The target was a deazaflavin-dependent oxidoreductase of the nitroreductase family, from Actinomycetota. Its site combined helices, strands and loops, with aromatic and aliphatic side chains lying alongside charged ones.

Target sequence: MSQYEPSPWEPIADHVERYLSTNGEDGFLWEGAETIVLTTTGAKSGKLRRTPLIRVTDGERYFCVASMGGAPNNPQWFHNMVANPSVTVQDRADVHNLVARVATPEEKAKYWSIATAAWPAYDAYQASTERDIPLVICEKA

The binder was a 115-residue nanobody, which began as: QLQLVESGGGLVQAGGSMRLSCAASRNIYDLTTGWHRQAPGKQRELVAKIYRDKTDYADSVKGRFTISRDNTKNTVYLQMNSLKVEDTAVYYCAADSVLPYKTYWGQGTQVTVSS

A model of the two together, with the target as the first chain:
């Protein structure tokens, strides 16, 4: 279908390549965190884009945190999922075709502790920016 | 989340050699790590970087400086040979993370090359 376009940032492209080719055996533990690979459709190009994210799940849903370490702007994958909410999450060998949506303020408040349990620094990132860091909920249709 | 501590700087005569070390608080194999420097009145500039087995150097240091890494010690080195007065600067260790998409910096070490 659509062609995959690797990230121009080599560490991201390399991590994605290794993760996908080994079903996460190489890359699941990355920089001290458990990870997944998110695939979105580029909002303009229509090409597949892939990025590693910290693995955040309650066992039924995946949560994607658009933190950028507290940077002032949302990541490109966030804009892609808003334009096309059909996403793929790969968790090791498990590939999930999911529908993404931005959590409401109530949902973010409800689920944020799942994110901070996976990566406690998310609280510091949110405190360091005026941007309301989006929490994206990915679930089956 | 990641702390970087430089060491090895100091005073050296032109033509001499010096090795800088950057100790990381955790494994850095998956990070792009490297060295930047800032001379007085100048902007900070990339000197050398390493990602896995790939290295890259500023033109001004090619053939004189070598970056290397010891993953068992979580340490990145900069071997500086044939030093020139213009190499005088504060040298900063840096590491680029994809989680959380951030650059971590050390506090810097002074290198002074005297004629």
């Amino acid at each position: 279908m659509s062609q995959y376009e690797p990230s121009p940032w080599e560490p991201i492209a390399d991590h994605v390549e290794r993760y996908l080719s080994t079903n996460g055996e190489d890359g699941f533990l990355w920089e001290g965190a458990e990870t997944i690979v998110l695939t979105t459709t580029g909002a303009k190009s229509g090409k597949l884009r892939r990025t590693p994210l910290i693995r955040v799940t309650d066992g039924e849903r995946y949560f994607c945190v658009a933190s950028m370490g507290g940077a002032p702007n949302n990541p490109q994958w966030f804009h892609n999922m808003v334009a096309n909410p059909s996403v793929t999450v790969q968790d090791r060998a498990d590939v999930h075709n999911l529908v993404a949506r931005v959590a409401t303020p109530e949902e973010k408040a409800k689920y944020w502790s799942i994110a901070t349990a996976a990566w406690p620094a998310y609280d510091a990132y949110q405190a360091s920016t005026e941007r309301d860091i989006p929490l994206v909920i990915c679930e089956k249709a | 989340q990641l702390q970087l501590v430089e060491s090895g700087g100091g005073l050296v005569q032109a033509g001499g050699s010096m090795r800088l070390s950057c100790a990381a608080s955790r494994n850095i194999y998956d990070l792009t790590t490297g060295w930047h420097r800032q001379a007085p009145g100048k902007q900070r500039e990339l000197v050398a970087k390493i990602y896995r087995d790939k290295t890259d150097y500023a033109d001004s240091v090619k053939g004189r400086f070598t970056i290397s890494r010891d993953n068992t010690k979580n340490t990145v080195y900069l071997q500086m040979n044939s030093l020139k007065v213009e190499d005088t600067a504060v040298y900063y260790c840096a590491a680029d993370s994809v989680l959380p998409y951030k650059t971590y910096w050390g506090q810097g070490t002074q290198v002074t090359v005297s004629s």

All structures and binding effects described here were inferred by computation, and none was observed experimentally. Numbering runs sequentially along each chain, without an antibody scheme.

At the start, the binder's third recognition loop, CDR3, laid V98, L99, P100 and Y101 across a mostly nonpolar surface. CDR1 met target W30 and E31, while CDR2 faced target E10 and D14.

The first round combined D30L, Y51K and P100N and was predicted to destabilize the complex. Binder D30 had rested on target W30, Y51 had hydrogen-bonded to target D14, and P100 had shared a backbone hydrogen bond with target G69. With all three loops altered and no reliable pose obtained, no single substitution could be blamed.

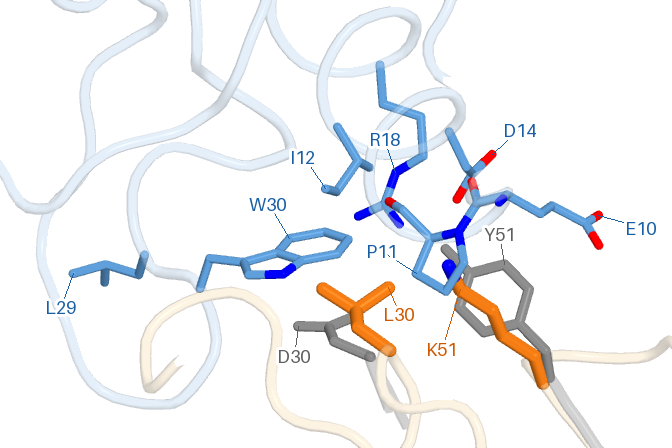
Y51K and D30L overlaid on the earlier pose near target E10, D14 and W30, with old side chains gray, new ones orange and target residues blue. The close-ups each come from a single predicted structure, whose polar contacts are dashed; the text counts only contacts that most of the models share.

R52I, in CDR2, was predicted to destabilize the complex greatly. The arginine had formed a salt bridge with target D14, despite lying near the positive target R18. Isoleucine cannot pair charges, so the uncertain placement of this variant suggested that the attraction had outweighed the repulsion.

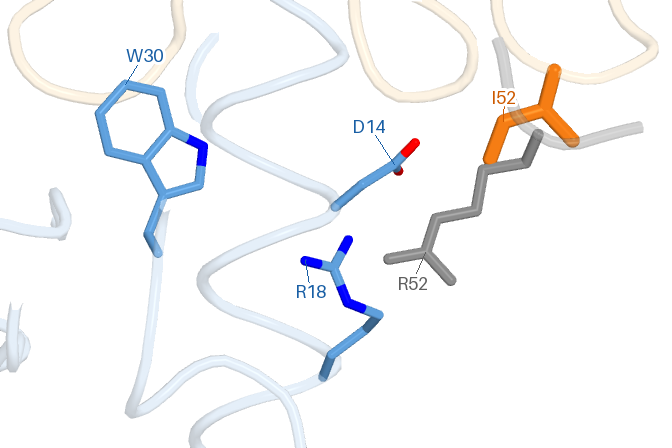
R52I beside target D14, R18 and W30.

With Y101G in CDR3, the prediction was a less stable complex. The tyrosine had lain against target W9, I12 and M68. Glycine removed that side chain and probably loosened the loop, and no dependable binding mode emerged.

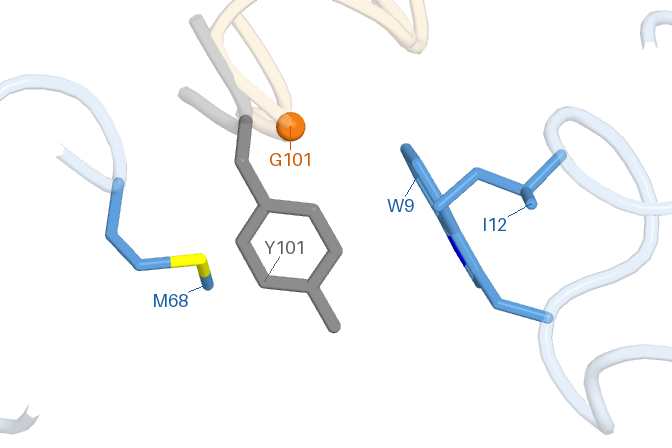
Y101G with target W9, I12 and M68.

Changing CDR3 through V98R, L99Y and P100F brought a large predicted destabilization. Binder V98 had fitted against target P11 and I12, L99 against a patch including target W30, P52 and L53, and P100 against target G69 and Y125. The variant could not be placed reliably, perhaps because it brought both charge and bulk to this surface.

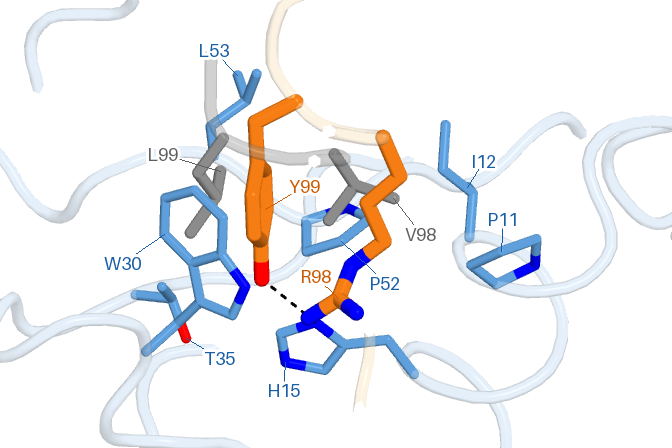
L99Y and V98R among target P11, I12, W30 and L53.

The next round introduced K54Y, V98W and Y101L, which were predicted to stabilize the complex greatly and gave the best design so far. In a shifted pose, W98 reached target I12, H15, W30, T35, P52 and L53 and hydrogen-bonded to H15, using both the breadth and the polarity of tryptophan. Binder L99 left target L53 and gained I54 and W119. In CDR2, Y54 exchanged the lysine's salt bridge to target E10 for contact with R18, while binder L101 kept target W9 and I12 but lost M68. The gain belonged to the three substitutions as a set.

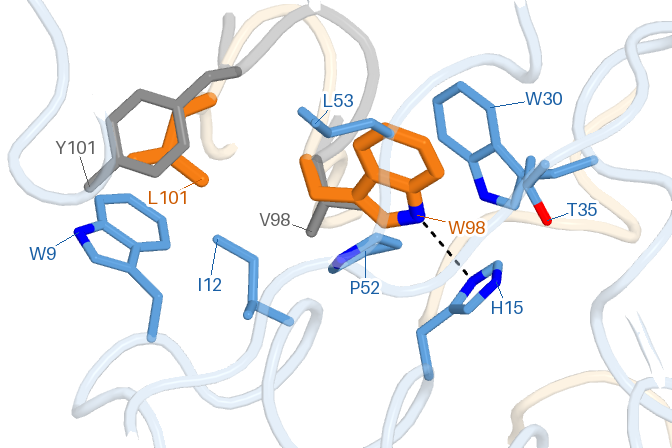
V98W and Y101L with target W9, I12, H15, W30 and P52.

On that background, L31Y, Y51F and W98V left predicted stability about unchanged and were not kept. The pose moved again, with valine touching only target P11, I12 and W30. In CDR1, however, Y31 added contact with target W30 and a hydrogen bond to E31, which leucine had merely rested against, possibly offsetting the loss. Binder F51 still met target R18.

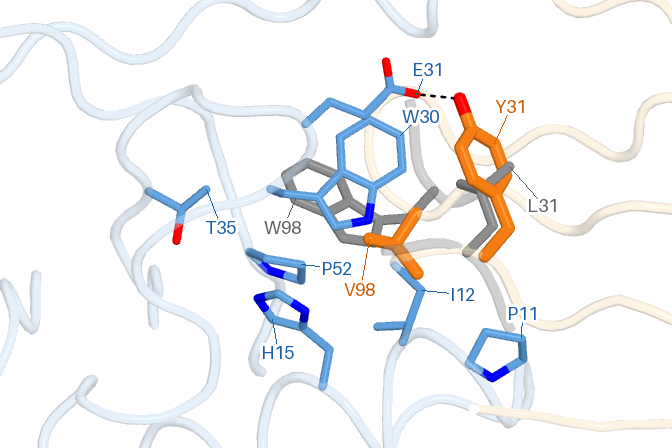
W98V and L31Y near target I12, H15, W30 and E31.

W98V alone was predicted to destabilize the complex sharply. Valine gave up target T35, L53 and the hydrogen bond to H15, and binder L99 lost target W119 and Y125 while regaining L53. Tryptophan therefore mattered in this setting, and L31Y, Y51F or both had apparently compensated in the previous round.

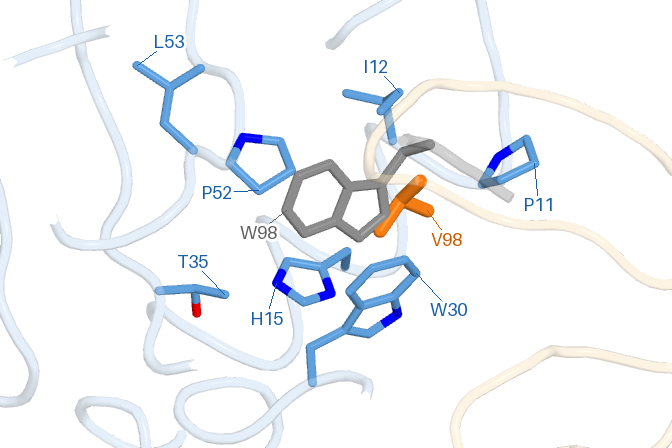
W98V against target H15, W30, T35 and L53.

Shortening a CDR3 side chain with L101A was predicted to stabilize the complex, and it was carried forward. Leucine had touched target W9 and I12, whereas alanine touched only W9. The contacts did not explain the improvement.

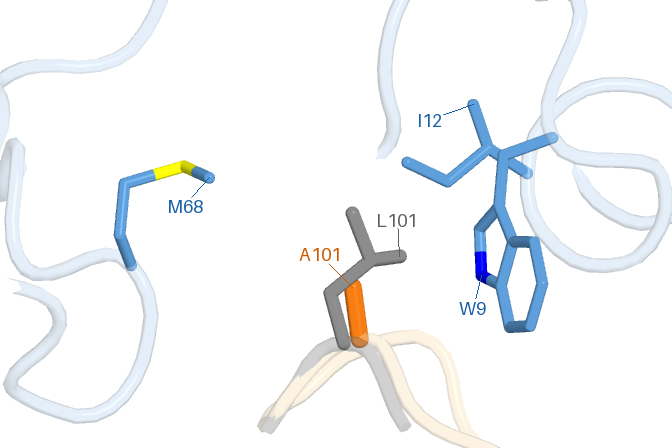
L101A beside target W9, I12 and M68.

L31Y, W98V and A101Y together made no appreciable difference to predicted stability, so the best design so far stood. Valine again lost the hydrogen bond to target H15, while Y31 gained one to target E31 and binder L99 gained a backbone bond to target W30. Y101 added contact with target I12. Gains and losses seemed to cancel.

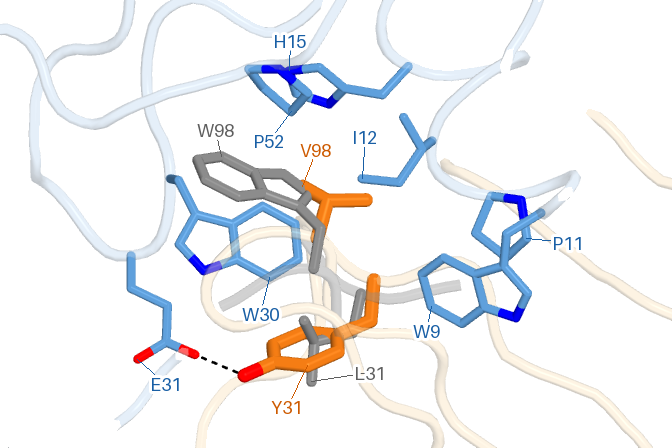
W98V and L31Y with target P11, H15, W30 and E31.

For Y51N, S97F and A101L, the predicted destabilization was large. Binder Y51 had leaned on target R18 and hydrogen-bonded to D26, and S97 had made a backbone hydrogen bond with target W9. Asparagine may have been too short and phenylalanine too bulky, though there was no trustworthy pose to check. A101L also undid an earlier gain.

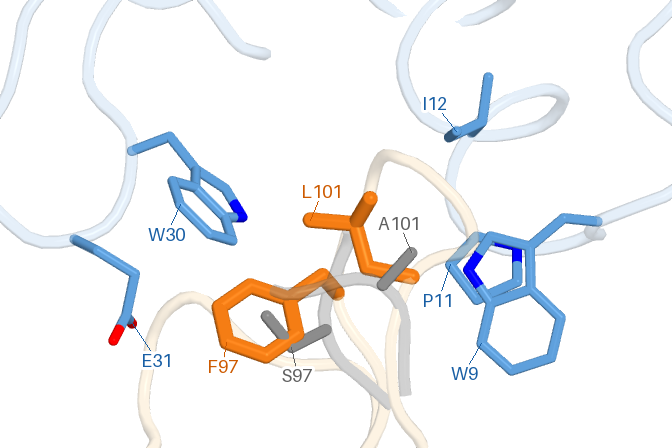
A101L and S97F overlaid on the earlier pose, near target W9, I12 and W30.

L31H, W98T and K102L were predicted to destabilize the complex severely, leaving its arrangement unresolved. Binder L31 had contacted target W30 and E31, while K102 only grazed target W9. Replacing the broad W98 ring with a small polar side chain was a plausible cause, but was not tested alone.

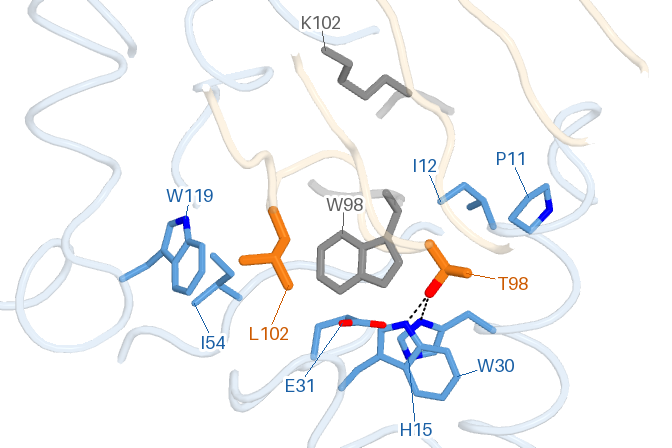
W98T and K102L with target I12, H15 and W30.

The round with Y54K, W98F and K102F gave a far less stable complex in prediction. Binder Y54 and K102 had only brushed target D26 and W9, respectively. Phenylalanine kept position 98 aromatic but could not hydrogen-bond to target H15. Without a credible pose, its share of the loss stayed unknown.

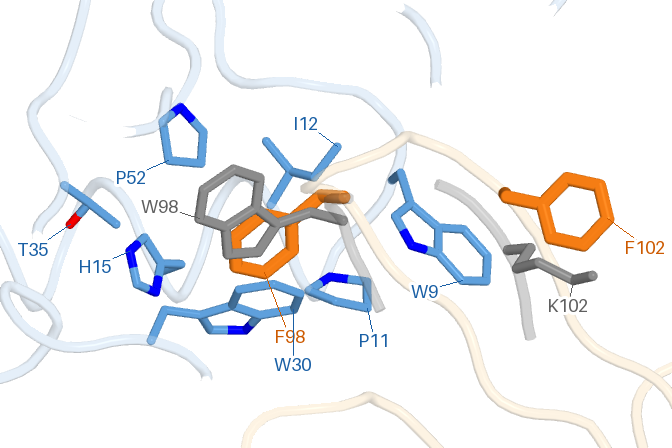
W98F and K102F near target W9, H15, W30 and P52.

Combining L31H, W98Y and L99I was predicted to destabilize the complex heavily, and no clear pose resulted. Binder L99 had nestled among target W30, I54, W119 and Y125. Isoleucine branches nearer the backbone and tyrosine is shaped differently from tryptophan, so even these conservative exchanges may have spoiled the fit, as may histidine in CDR1.

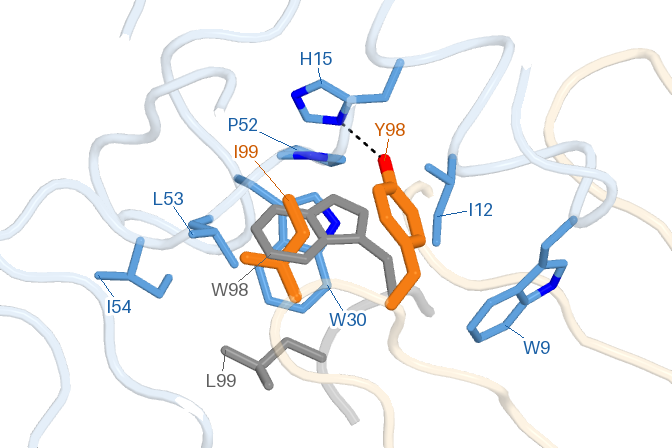
W98Y and L99I among target H15, W30, L53 and I54.

A large predicted loss of stability followed L31T, P100I and T103V. Binder P100 had lightly touched target G69 and Y125, and T103 had skimmed target W9. Such faint contacts hardly explained why the binder could no longer be placed with confidence. Proline may have held CDR3 in shape, or threonine may have covered target W30 and E31 less well than L31.

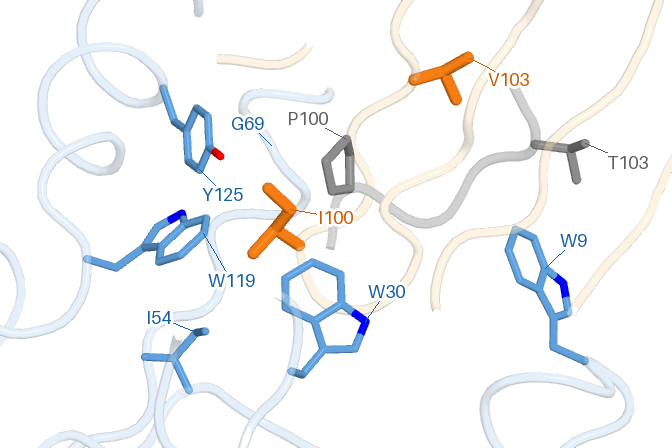
P100I and T103V with target W9, G69 and Y125.

L31Y, D53T and W98V were predicted to stabilize the complex, and this became the best design so far. Y31 kept leucine's contacts and hydrogen-bonded to target E31. V98 sat against target P11, I12, H15, W30 and P52, without tryptophan's hydrogen bond. Binder L99 traded target W119 and Y125 for L53 and a backbone bond to W30. Position 53, in CDR2, made no lasting contact before or after. The earlier neutral variant with Y31, V98 and Y101 differed only at positions 53 and 101, so T53, A101 or both presumably supplied the advantage, for reasons the contacts did not reveal.

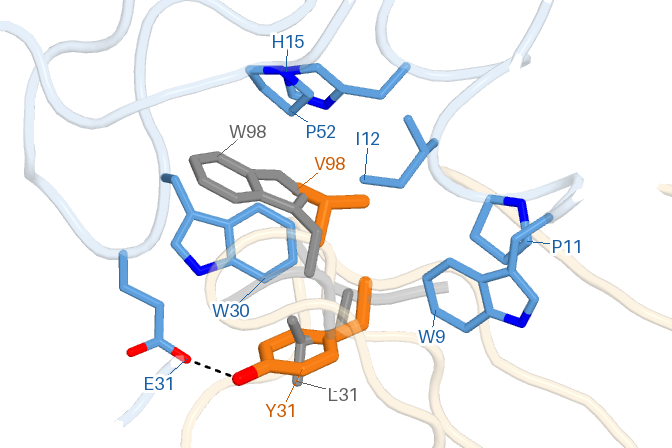
W98V and L31Y beside target P11, I12, W30, E31 and P52.

Y51F was predicted neither to stabilize nor to destabilize the complex noticeably, and tyrosine was retained. The CDR2 ring stayed on target R18 but lost its hydrogen bond to D26, and binder L99 lost its bond to target W30. The hydroxyl thus appeared dispensable.

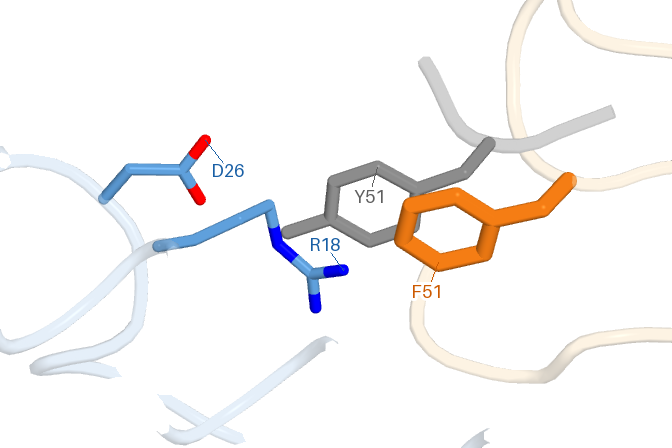
Y51F with target R18 and D26.

R26K, S97P and V98I produced a strong predicted destabilization, with no settled pose. In CDR1, R26 had formed a salt bridge with target E31, which lysine might not reproduce. Binder S97 had scarcely met target W9 and W30, but proline could have distorted the loop, and isoleucine could have crowded the space that V98 occupied.

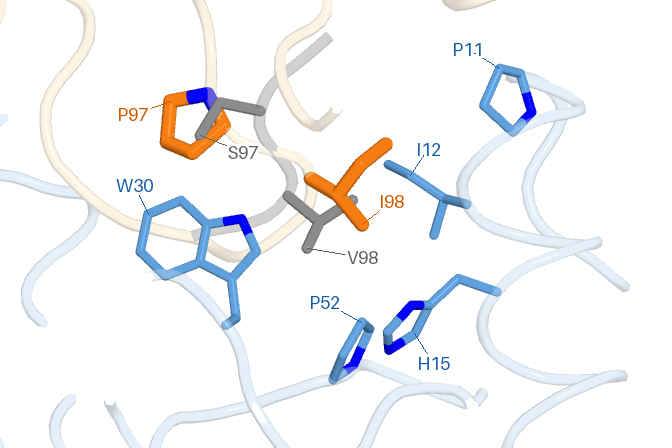
V98I and S97P near target P11, I12, H15 and W30.

P100E was predicted to destabilize the complex and was not adopted. Glutamate kept proline's contact with target G69 and added a hydrogen bond to Y125. Elsewhere, though, target E31 lost its bonds to binder R26 and Y31 and lay near the like-charged binder D30, while L99 lost its backbone bond to target W30. These losses apparently outweighed the local gain.

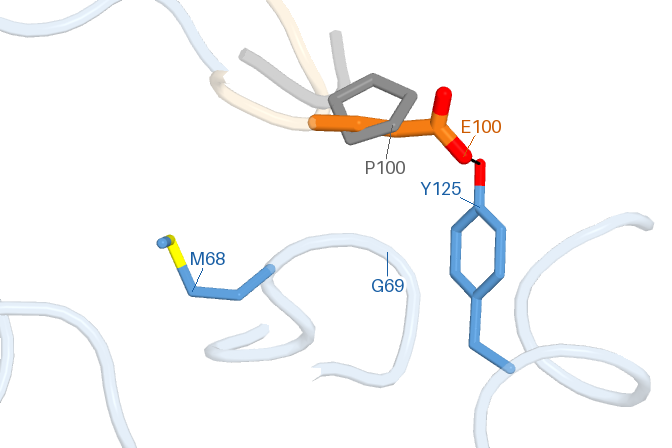
P100E beside target M68, G69 and Y125.

The best design overall carried L31Y, D53T, K54Y and Y101A relative to the start. Its interface was modelled with confidence, and its complex was predicted to be far more stable than the original.

Final sequence: QLQLVESGGGLVQAGGSMRLSCAASRNIYDYTTGWHRQAPGKQRELVAKIYRTYTDYADSVKGRFTISRDNTKNTVYLQMNSLKVEDTAVYYCAADSVLPAKTYWGQGTQVTVSS

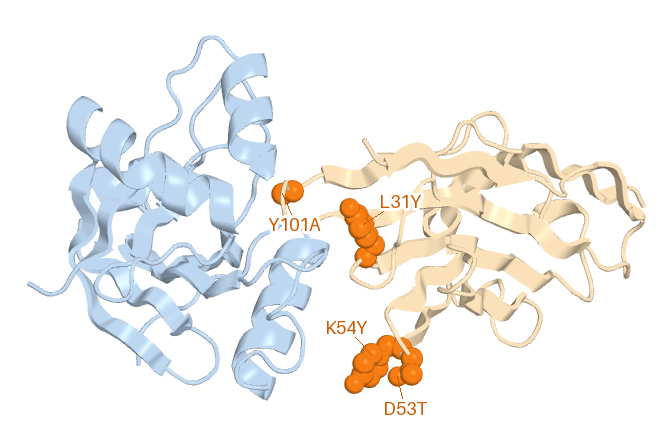
The whole final complex, with the target pale blue, the binder pale orange and side chains that differ from the start as orange spheres.

For this target, the predictions favored a nonpolar CDR3 tip: V98 among target P11, I12, H15, W30 and P52, L99 on target W30, L53 and I54, P100 at target G69, and a small alanine at 101 against target W9. Position 98 depended on its surroundings. Tryptophan was much preferred alongside binder L31, whereas valine served in combinations that included Y31, whose ring met target W30 and whose hydroxyl could bond to E31.

Around that core, the favored design paired binder R26, K49 and R52 with the acidic target residues E31, E10 and D26, respectively, and set an aromatic ring at 51 against target R18. Predictions for single substitutions argued against isoleucine at 52, glutamate at 100 and glycine at 101. Replacing S97 or L99, or putting arginine, threonine, phenylalanine, tyrosine or isoleucine at 98, was also disfavored, although only ever in combination with other changes.